# Substitutions in a nanobody designed against an anti-sigma factor antagonist

The binder covered a largely helical surface, edged by loops, where aliphatic side chains lay beside serines and threonines. This surface belonged to an anti-sigma factor antagonist from unclassified Acidobacteriota, and the sequence used may represent one domain of the protein. All structures and binding effects described here were computed rather than measured, and would need testing at the bench.

Target sequence: MKIDVRVRGGVQILDVEGKITIGRGDVALREAVQQQLAGGATRLLINLKDVSTIDSSGVGELVSAYTTVTNRGGKLKLVNLPPKVNDILQITQLITVFETFNDEEEAIGSF

Starting nanobody (VHH): DVQLVESGGGLVQPGGSLRLSCAASESMLSNDMVAWYRQGPGEQRELVAVIAGNSTTAYADSVKGRFTISRDNAKNMVYLLMSNLRPEDTAVYYCNRILYKPWGQGTQVTVSS

Folding the sequences together gives this model.
């Protein structure tokens, strides 16, 4: 799994590619979010456009990232949920935890 | 496969408290996300609370501040402590690992005067 970070309008955008699954994927996401927070970031946008799949560990890491950022007074939002990821969040009803967008510019403007 | 069995439901007066238990039949995977859901009469099953393997939690707005989810991996248990119960909390409560399809029998919680 690969994560690239972009900064636009004061928002840290994490471009996630691959599988958010137990072992490599969930750990990589956790570490990338923690690095942004350690650097002082408070506005995080996770771009899921190129995510192929997610399991329960990956979903747990998304929730953990959201809670950690929120507890520090920041905001974490999601953009470009692939159909498979969106379906998983809908069936688990965890979609209600997140603020989600289909357009990066719209998401950035919402911070 | 790990089976989760709900218990601890019952009849309680408004304002009362209950603790529900979710017992694993075998060792639970430490990074699995476990959730409590509830289903009232004639309603769809709805999410109540979730706990991640690292013990991070999230709650539905309707229960925030009143319910607490916790886990004890050494005992293969997940708990839901429900406080300040209201008649609207009346439902069958289910626990399940996120993305697992077999649901247990649930445990009935009835909040009535």
């Amino acid at each position: 799994m690969k994560i690239d970070v972009r900064v636009r309008g004061g928002v840290q955008i994490l471009d996630v590619e691959g599988k958010i699954t137990i072992g490599r994927g969930d750990v990589a996401l956790r570490e990338a979010v923690q690095q942004q927070l350690a650097g002082g970031a408070t506005r995080l946008l996770i771009n899921l456009k190129d995510v192929s799949t997610i399991d329960s560990s990956g979903v747990g890491e998304l929730v953990s990232a959201y809670t950690t950022v929120t507890n520090r007074g920041g905001k974490l939002k999601l953009v470009n949920l692939p159909p498979k990821v969106n379906d998983i969040l809908q069936i688990t009803q965890l979609i209600t935890v997140f603020e989600t967008f289909n357009d990066e510019e719209e998401a950035i403007g919402s911070f | 496969d790990v089976q989760l069995v709900e218990s601890g439901g019952g009849l309680v007066q408004p304002g009362g408290s209950l603790r529900l238990s979710c017992a694993a039949s075998e060792s639970m995977l430490s990074n699995d996300m476990v959730a409590w859901y509830r289903q009232g009469p004639g309603e769809q099953r709805e999410l109540v609370a979730v706990i991640a393997g690292n013990s991070t939690t999230a709650y539905a707005d309707s229960v925030k501040g009143r319910f607490t989810i916790s886990r004890d991996n050494a005992k293969n248990m997940v708990y839901l402590l429900m406080s300040n119960l209201r008649p609207e909390d009346t439902a069958v409560y289910y626990c399940n690992r996120i993305l697992y399809k077999p649901w247990g029998q649930g445990t009935q919680v009835t909040v009535s005067s």

Residues are numbered sequentially along each chain, not by an antibody scheme. In the starting complex, CDR1 met the target's Ile22, Val59, Gly60, Val63 and Leu94. CDR2 reached the target's Ser64, Thr67, Leu94 and Val97, and CDR3 its Ser56, Ile88 and Thr92. The binder's framework residues Tyr37, Arg45 and Leu47 formed backbone-mediated hydrogen bonds with the target's Thr92 and Gln93.

Every substitution was in the binder, and each variant was built on, and compared with, the best design so far.

## 1. Position 99

The p.Leu99Gln variant was about as likely to bind as the starting design, by the model. In CDR3, leucine had packed against the target's Ser56, Ile88 and Thr92, whereas the polar glutamine kept only Ser56. Elsewhere, the binder's Ile98 reached the target's Leu94, and its Thr56 traded packing on the target's Ser64 for a hydrogen bond to Thr67. These gains may have offset the loss. The starting design was retained.

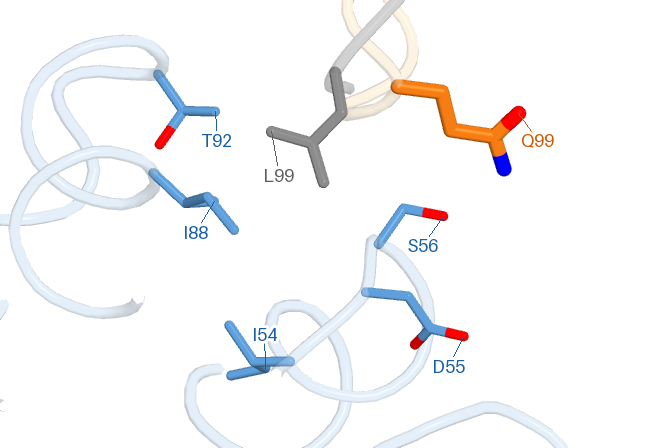
The p.Leu99Gln substitution near the target's Ser56, Ile88 and Thr92, with the old side chain in gray, the new one in orange and target residues in blue. The close-ups each come from a single predicted structure, whose polar contacts are dashed; only those that persist from model to model count as bonds in the text.

## 2. Position 98

With p.Ile98Leu, predicted binding was essentially unchanged. This CDR3 isoleucine had rested on the target's Thr92, and leucine extended the contact to Val59 and Leu94. The two isomers are similarly hydrophobic, and the wider contact brought no evident benefit. Isoleucine was kept.

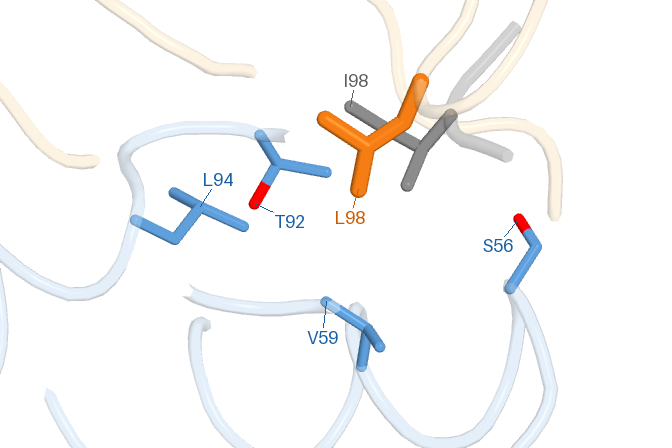
The p.Ile98Leu substitution with the target's Ser56, Val59, Thr92 and Leu94.

## 3. Position 54

The p.Asn54Thr substitution was expected to hurt binding. The CDR2 asparagine had formed a hydrogen bond with the target's Ser64, but the variant could not be placed reliably on the target. Threonine is shorter and branches close to the backbone, so it may have missed that serine or disturbed the loop. It was not adopted.

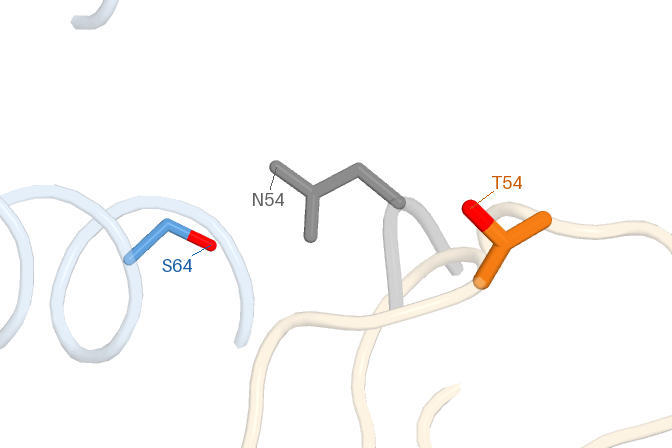
The p.Asn54Thr variant laid onto the earlier design's pose, beside the target's Ser64.

## 4. Position 58

The p.Ala58Gly variant was much less likely to bind, by the model. Alanine at this CDR2 position had packed against the target's Val97, and with glycine the binding orientation became uncertain. Removing the methyl group presumably cost a hydrophobic contact and may also have loosened the backbone. The starting design remained the best so far.

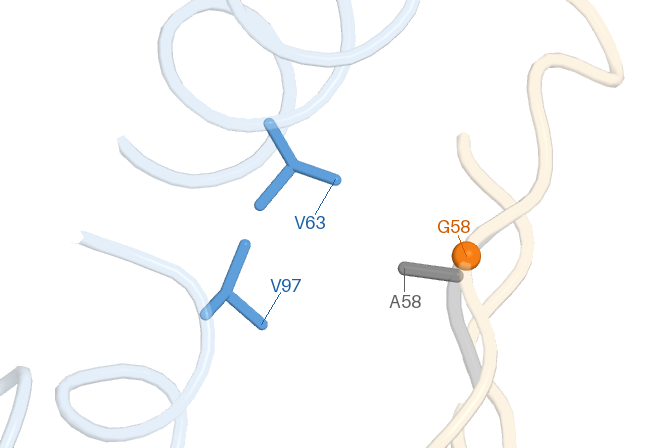
The p.Ala58Gly substitution with the target's Val63 and Val97.

## 5. Positions 52 and 99

Together, p.Ala52Lys and p.Leu99Met were expected to give a stronger binder. The CDR2 alanine had only grazed the target's Gly60 and Ser64. Lysine packed on Gly60 and formed a salt bridge with the target's Glu61, although it also came near the positively charged Arg30.

Methionine preserved leucine's contacts with the target's Ser56 and Ile88 but not with Thr92. The binder's Ile98 gained the target's Leu94, while its Thr56 shifted its packing from the target's Thr67 to Val63. The salt bridge was a plausible contributor, but neither substitution was tested alone. Both were carried forward.

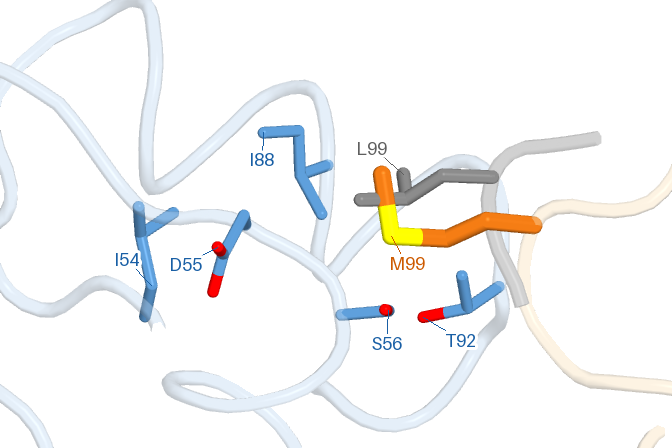
The p.Leu99Met substitution with the target's Ile54, Asp55, Ser56, Ile88 and Thr92.

## 6. Position 58

The p.Ala58Val substitution was expected to help. Like alanine, valine packed against the target's Val97, probably filling the space more fully. The binder's Lys52 gained a hydrogen bond to the target's Ser64, and its Thr56 regained the target's Thr67. Meanwhile, the binder's Tyr37 lost its packing on the target's Thr92, and its Leu47 and Val50 drew away from the target's Leu94. Despite these losses, the variant became the best design so far.

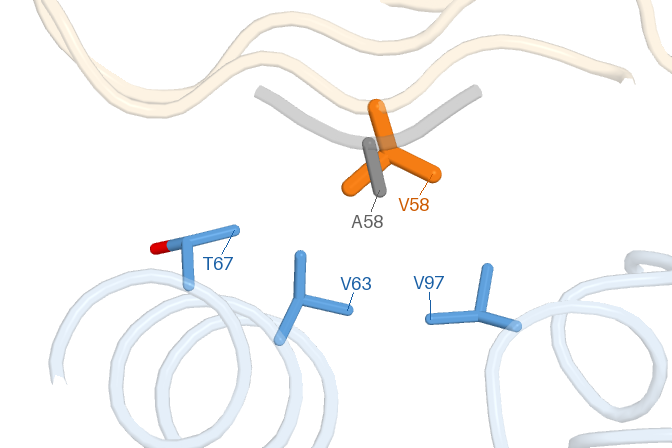
The p.Ala58Val substitution with the target's Val63, Thr67 and Val97.

## 7. Positions 56 and 99

Combining p.Thr56Ser with p.Met99Leu made the design less likely to bind, by the model. In CDR2, serine gave up threonine's packing on the target's Val63 and Thr67, instead touching and hydrogen bonding to Ser64. In CDR3, leucine recovered the target's Thr92 but lost Asp55, which methionine had by then reached. The binder's Ile98 also lost the target's Leu94. Reduced hydrophobic packing may have outweighed the new hydrogen bond, though the cost could not be assigned to either substitution. Neither was kept.

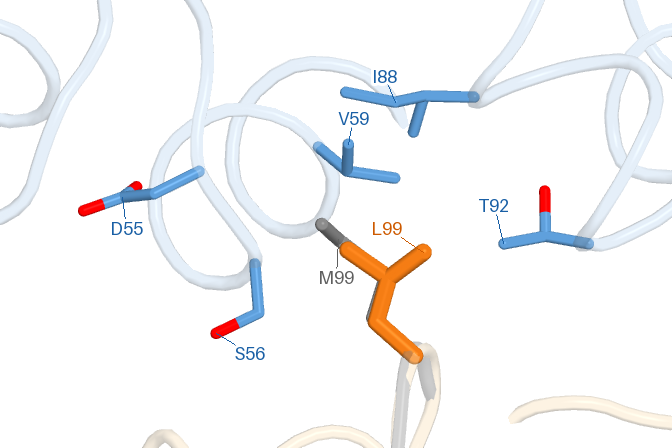
The p.Met99Leu substitution with the target's Asp55, Ser56, Val59, Ile88 and Thr92.

## 8. Positions 56 and 99

The variant carrying p.Thr56Asp and p.Met99Trp was expected to be a far weaker binder. Threonine had lain against the target's Val63 and Thr67, and methionine against its Asp55, Ser56 and Ile88. No dependable arrangement of the new complex emerged. Burying a carboxylate beside valine could be costly, as could fitting a rigid indole where a flexible chain had been. Either might explain the result, and both were discarded.

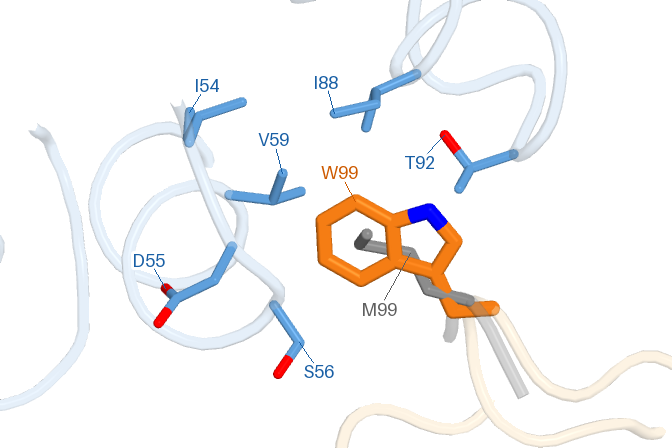
The p.Met99Trp substitution among the target's Ile54, Asp55, Ser56, Val59, Ile88 and Thr92.

## 9. Positions 52 and 56

With p.Lys52Thr and p.Thr56Gly, the nanobody was more likely to bind, by the model. Replacing lysine removed the salt bridge to the target's Glu61, but also the nearby like charge facing Arg30. The new threonine packed on the target's Val63 and Ser64. Glycine at position 56 gave up Val63 and only brushed Thr67.

The contact with Val63 thus passed from one CDR2 position to another, perhaps letting the loop sit more comfortably against the helix. The salt bridge was dispensable in this combination. The pair went forward, with their separate contributions unresolved.

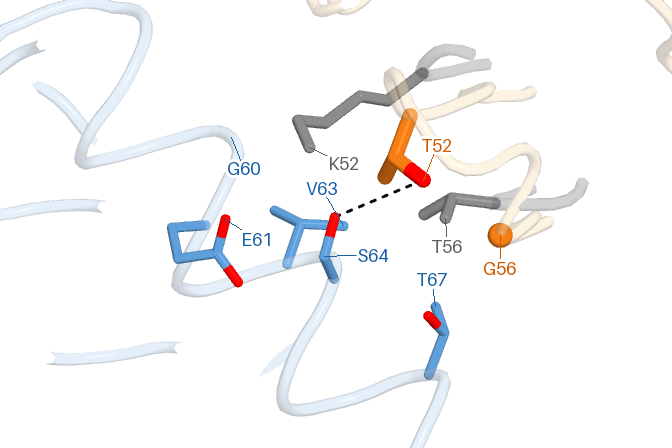
The p.Lys52Thr and p.Thr56Gly substitutions with the target's Gly60, Glu61, Val63, Ser64 and Thr67.

## 10. Position 57

The p.Thr57Ala substitution was expected neither to help nor to hurt. Both side chains made only marginal contact with the target's Thr67, suggesting that the hydroxyl of this CDR2 threonine added little to the interface. Threonine stayed in place.

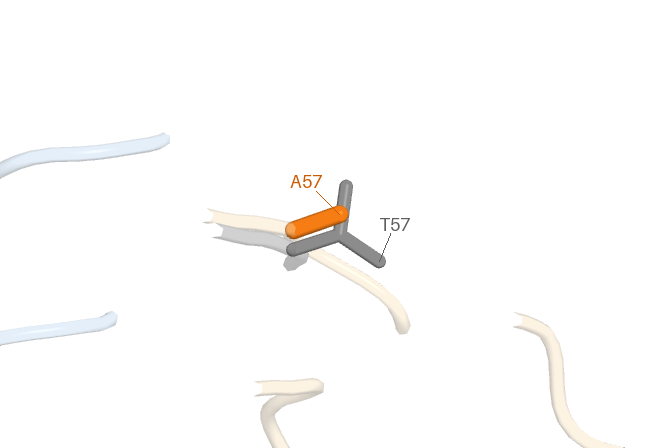
The p.Thr57Ala substitution, with no target residue close enough to be drawn.

## 11. Position 50

Introducing p.Val50Pro was expected to produce a stronger binder. Valine in CDR2 had been left almost out of reach of the target's Leu94. Proline packed against that leucine, and the binder's Leu47 regained its contact with it too. The compact ring, which also restricts the backbone, may have allowed a closer fit around this hydrophobic residue. This variant became the best design so far.

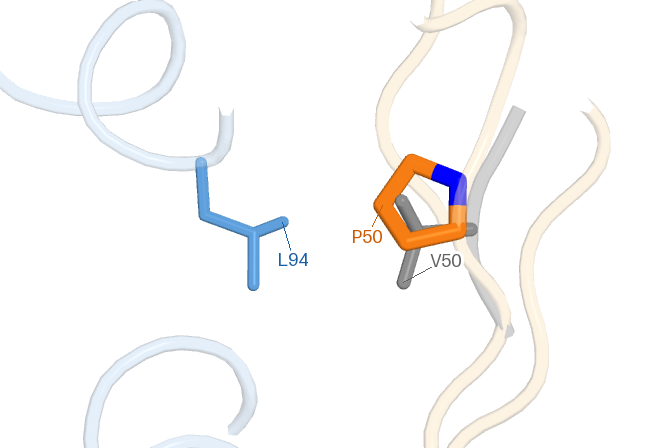
The p.Val50Pro substitution beside the target's Leu94.

## 12. Position 100

For p.Tyr100His, the modelled likelihood of binding stayed about the same. The CDR3 tyrosine had scarcely touched the target's Ser56, and histidine made no persistent contact with the target. The position appeared peripheral, with little to lose from a smaller ring. The substitution was not retained.

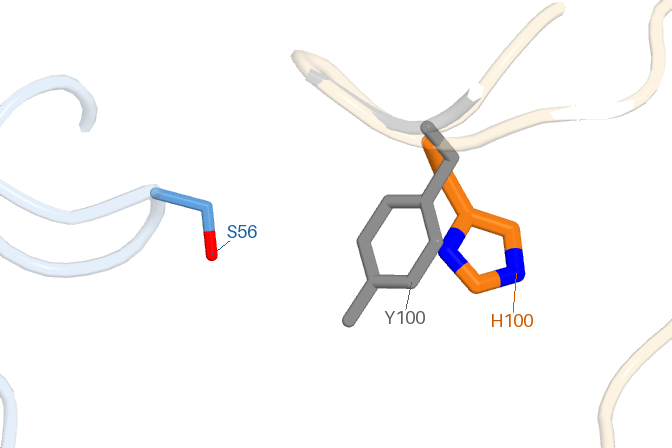
The p.Tyr100His substitution near the target's Ser56.

## 13. Position 57

The p.Thr57Asn substitution was expected to hurt considerably. Like threonine, asparagine only skimmed the target's Thr67, so its own contacts did not explain the result. Nearby, however, the binder's Thr52 lost its packing on the target's Ser64, and its Asn54 lost the hydrogen bond to that serine. CDR1 gained contacts with the target's Ile22 and Leu94, through Asn31 and Met33 respectively.

Because alanine had been tolerated, a shift in CDR2 caused by asparagine seemed more plausible than a need for threonine. The variant was set aside.

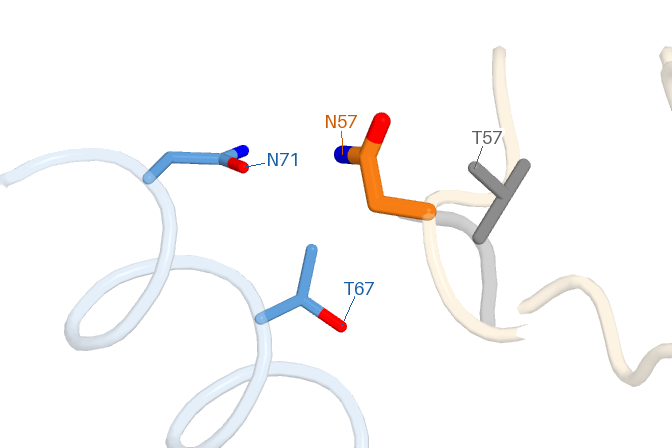
The p.Thr57Asn substitution with the target's Thr67 and Asn71.

## 14. Positions 58 and 98

The pairing of p.Val58Leu and p.Ile98Val was far less likely to bind, by the model. Valine at position 58 had by then been packing on the target's Tyr66 as well as Val97, and leucine added Val63 and Thr67. At position 98, the shorter valine kept the target's Thr92 but lost Leu94. Crowding at the first site, underfilling at the second, or both could have been responsible. Neither substitution was carried forward.

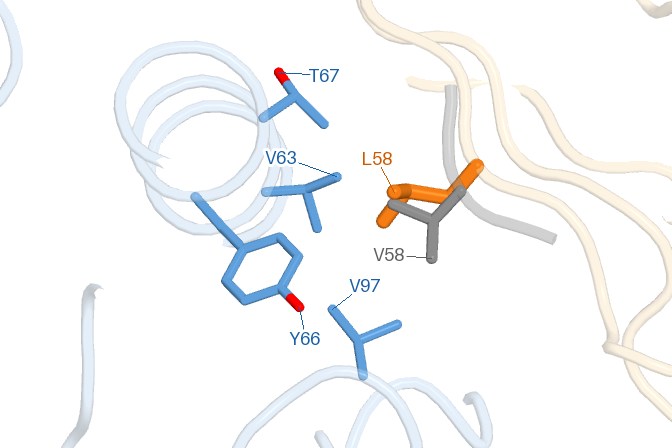
The p.Val58Leu substitution with the target's Val63, Tyr66, Thr67 and Val97.

## 15. Positions 33 and 54

Predicted binding held roughly level with p.Met33Leu and p.Asn54Asp. In CDR1, leucine retained methionine's packing on the target's Val59 and Gly60 but fell short of Val63. Aspartate preserved the hydrogen bond to the target's Ser64, although the binder's Thr52 lost one that it had been making to the same residue. Unlike threonine, aspartate closely resembles asparagine in shape, which may explain why it was accommodated. The best design so far was unchanged.

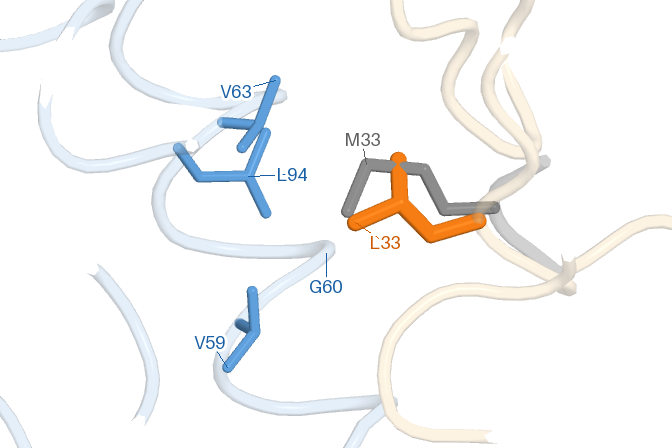
The p.Met33Leu substitution with the target's Val59, Gly60, Val63 and Leu94.

## 16. Position 98

The p.Ile98Gln variant was expected to be a weaker binder. Isoleucine had packed against the target's Thr92 and Leu94, whereas glutamine held no stable contact. The binder's Met99 gained the target's Thr92 and lost Asp55. Given the earlier tolerance of leucine, this site probably needed a hydrophobic side chain rather than isoleucine specifically. Glutamine was not adopted.

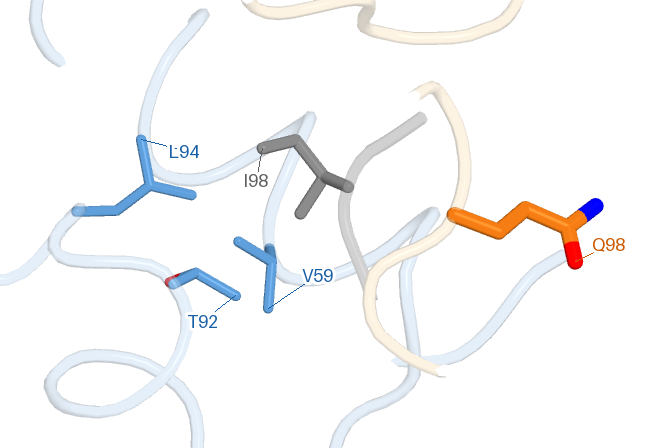
The p.Ile98Gln substitution with the target's Val59, Thr92 and Leu94.

## The resulting design

Variant 11 was the best overall. Relative to the start, it carried p.Val50Pro, p.Ala52Thr, p.Thr56Gly, p.Ala58Val and p.Leu99Met. It was expected to be a much stronger binder, and its interface was predicted with confidence.

Final nanobody: DVQLVESGGGLVQPGGSLRLSCAASESMLSNDMVAWYRQGPGEQRELVAPITGNSGTVYADSVKGRFTISRDNAKNMVYLLMSNLRPEDTAVYYCNRIMYKPWGQGTQVTVSS

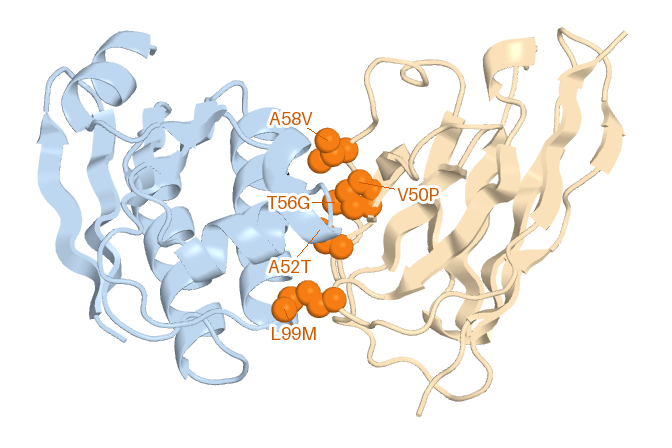
The whole final complex, with the target in pale blue, the binder in pale orange and side chains that differ from the start as orange spheres.

## What the predictions favored on this surface

The predictions favored closely fitted nonpolar side chains over the target's hydrophobic patches. The target's Leu94 was met by the binder's Leu47, Pro50 and Ile98, and its Tyr66 and Val97 by the binder's Val58. The binder's Met33 covered the target's Val59, Gly60 and Val63, while its Met99 spanned the target's Asp55, Ser56, Val59 and Ile88. Leucine was tolerated at binder position 98 and, within a pair, at position 33.

Polar contacts centred on the target's Ser64, which hydrogen bonded with the binder's Thr52 and Asn54, and on its Thr92 and Gln93, held by the binder's Tyr37, Arg45 and Leu47. Threonine at binder position 52 was favored together with glycine at 56, and position 54 suited asparagine or the similarly shaped aspartate.

The predictions argued against threonine at binder position 54, asparagine at 57, glycine at 58 and glutamine at 98. They also disfavored the binder pairs Ser56 with Leu99, Asp56 with Trp99, and Leu58 with Val98, without showing which member was responsible. Extra contacts alone did not ensure better predicted binding, and the favored design combined packing around the target's Leu94 and Val97 with an intact hold on its Ser64.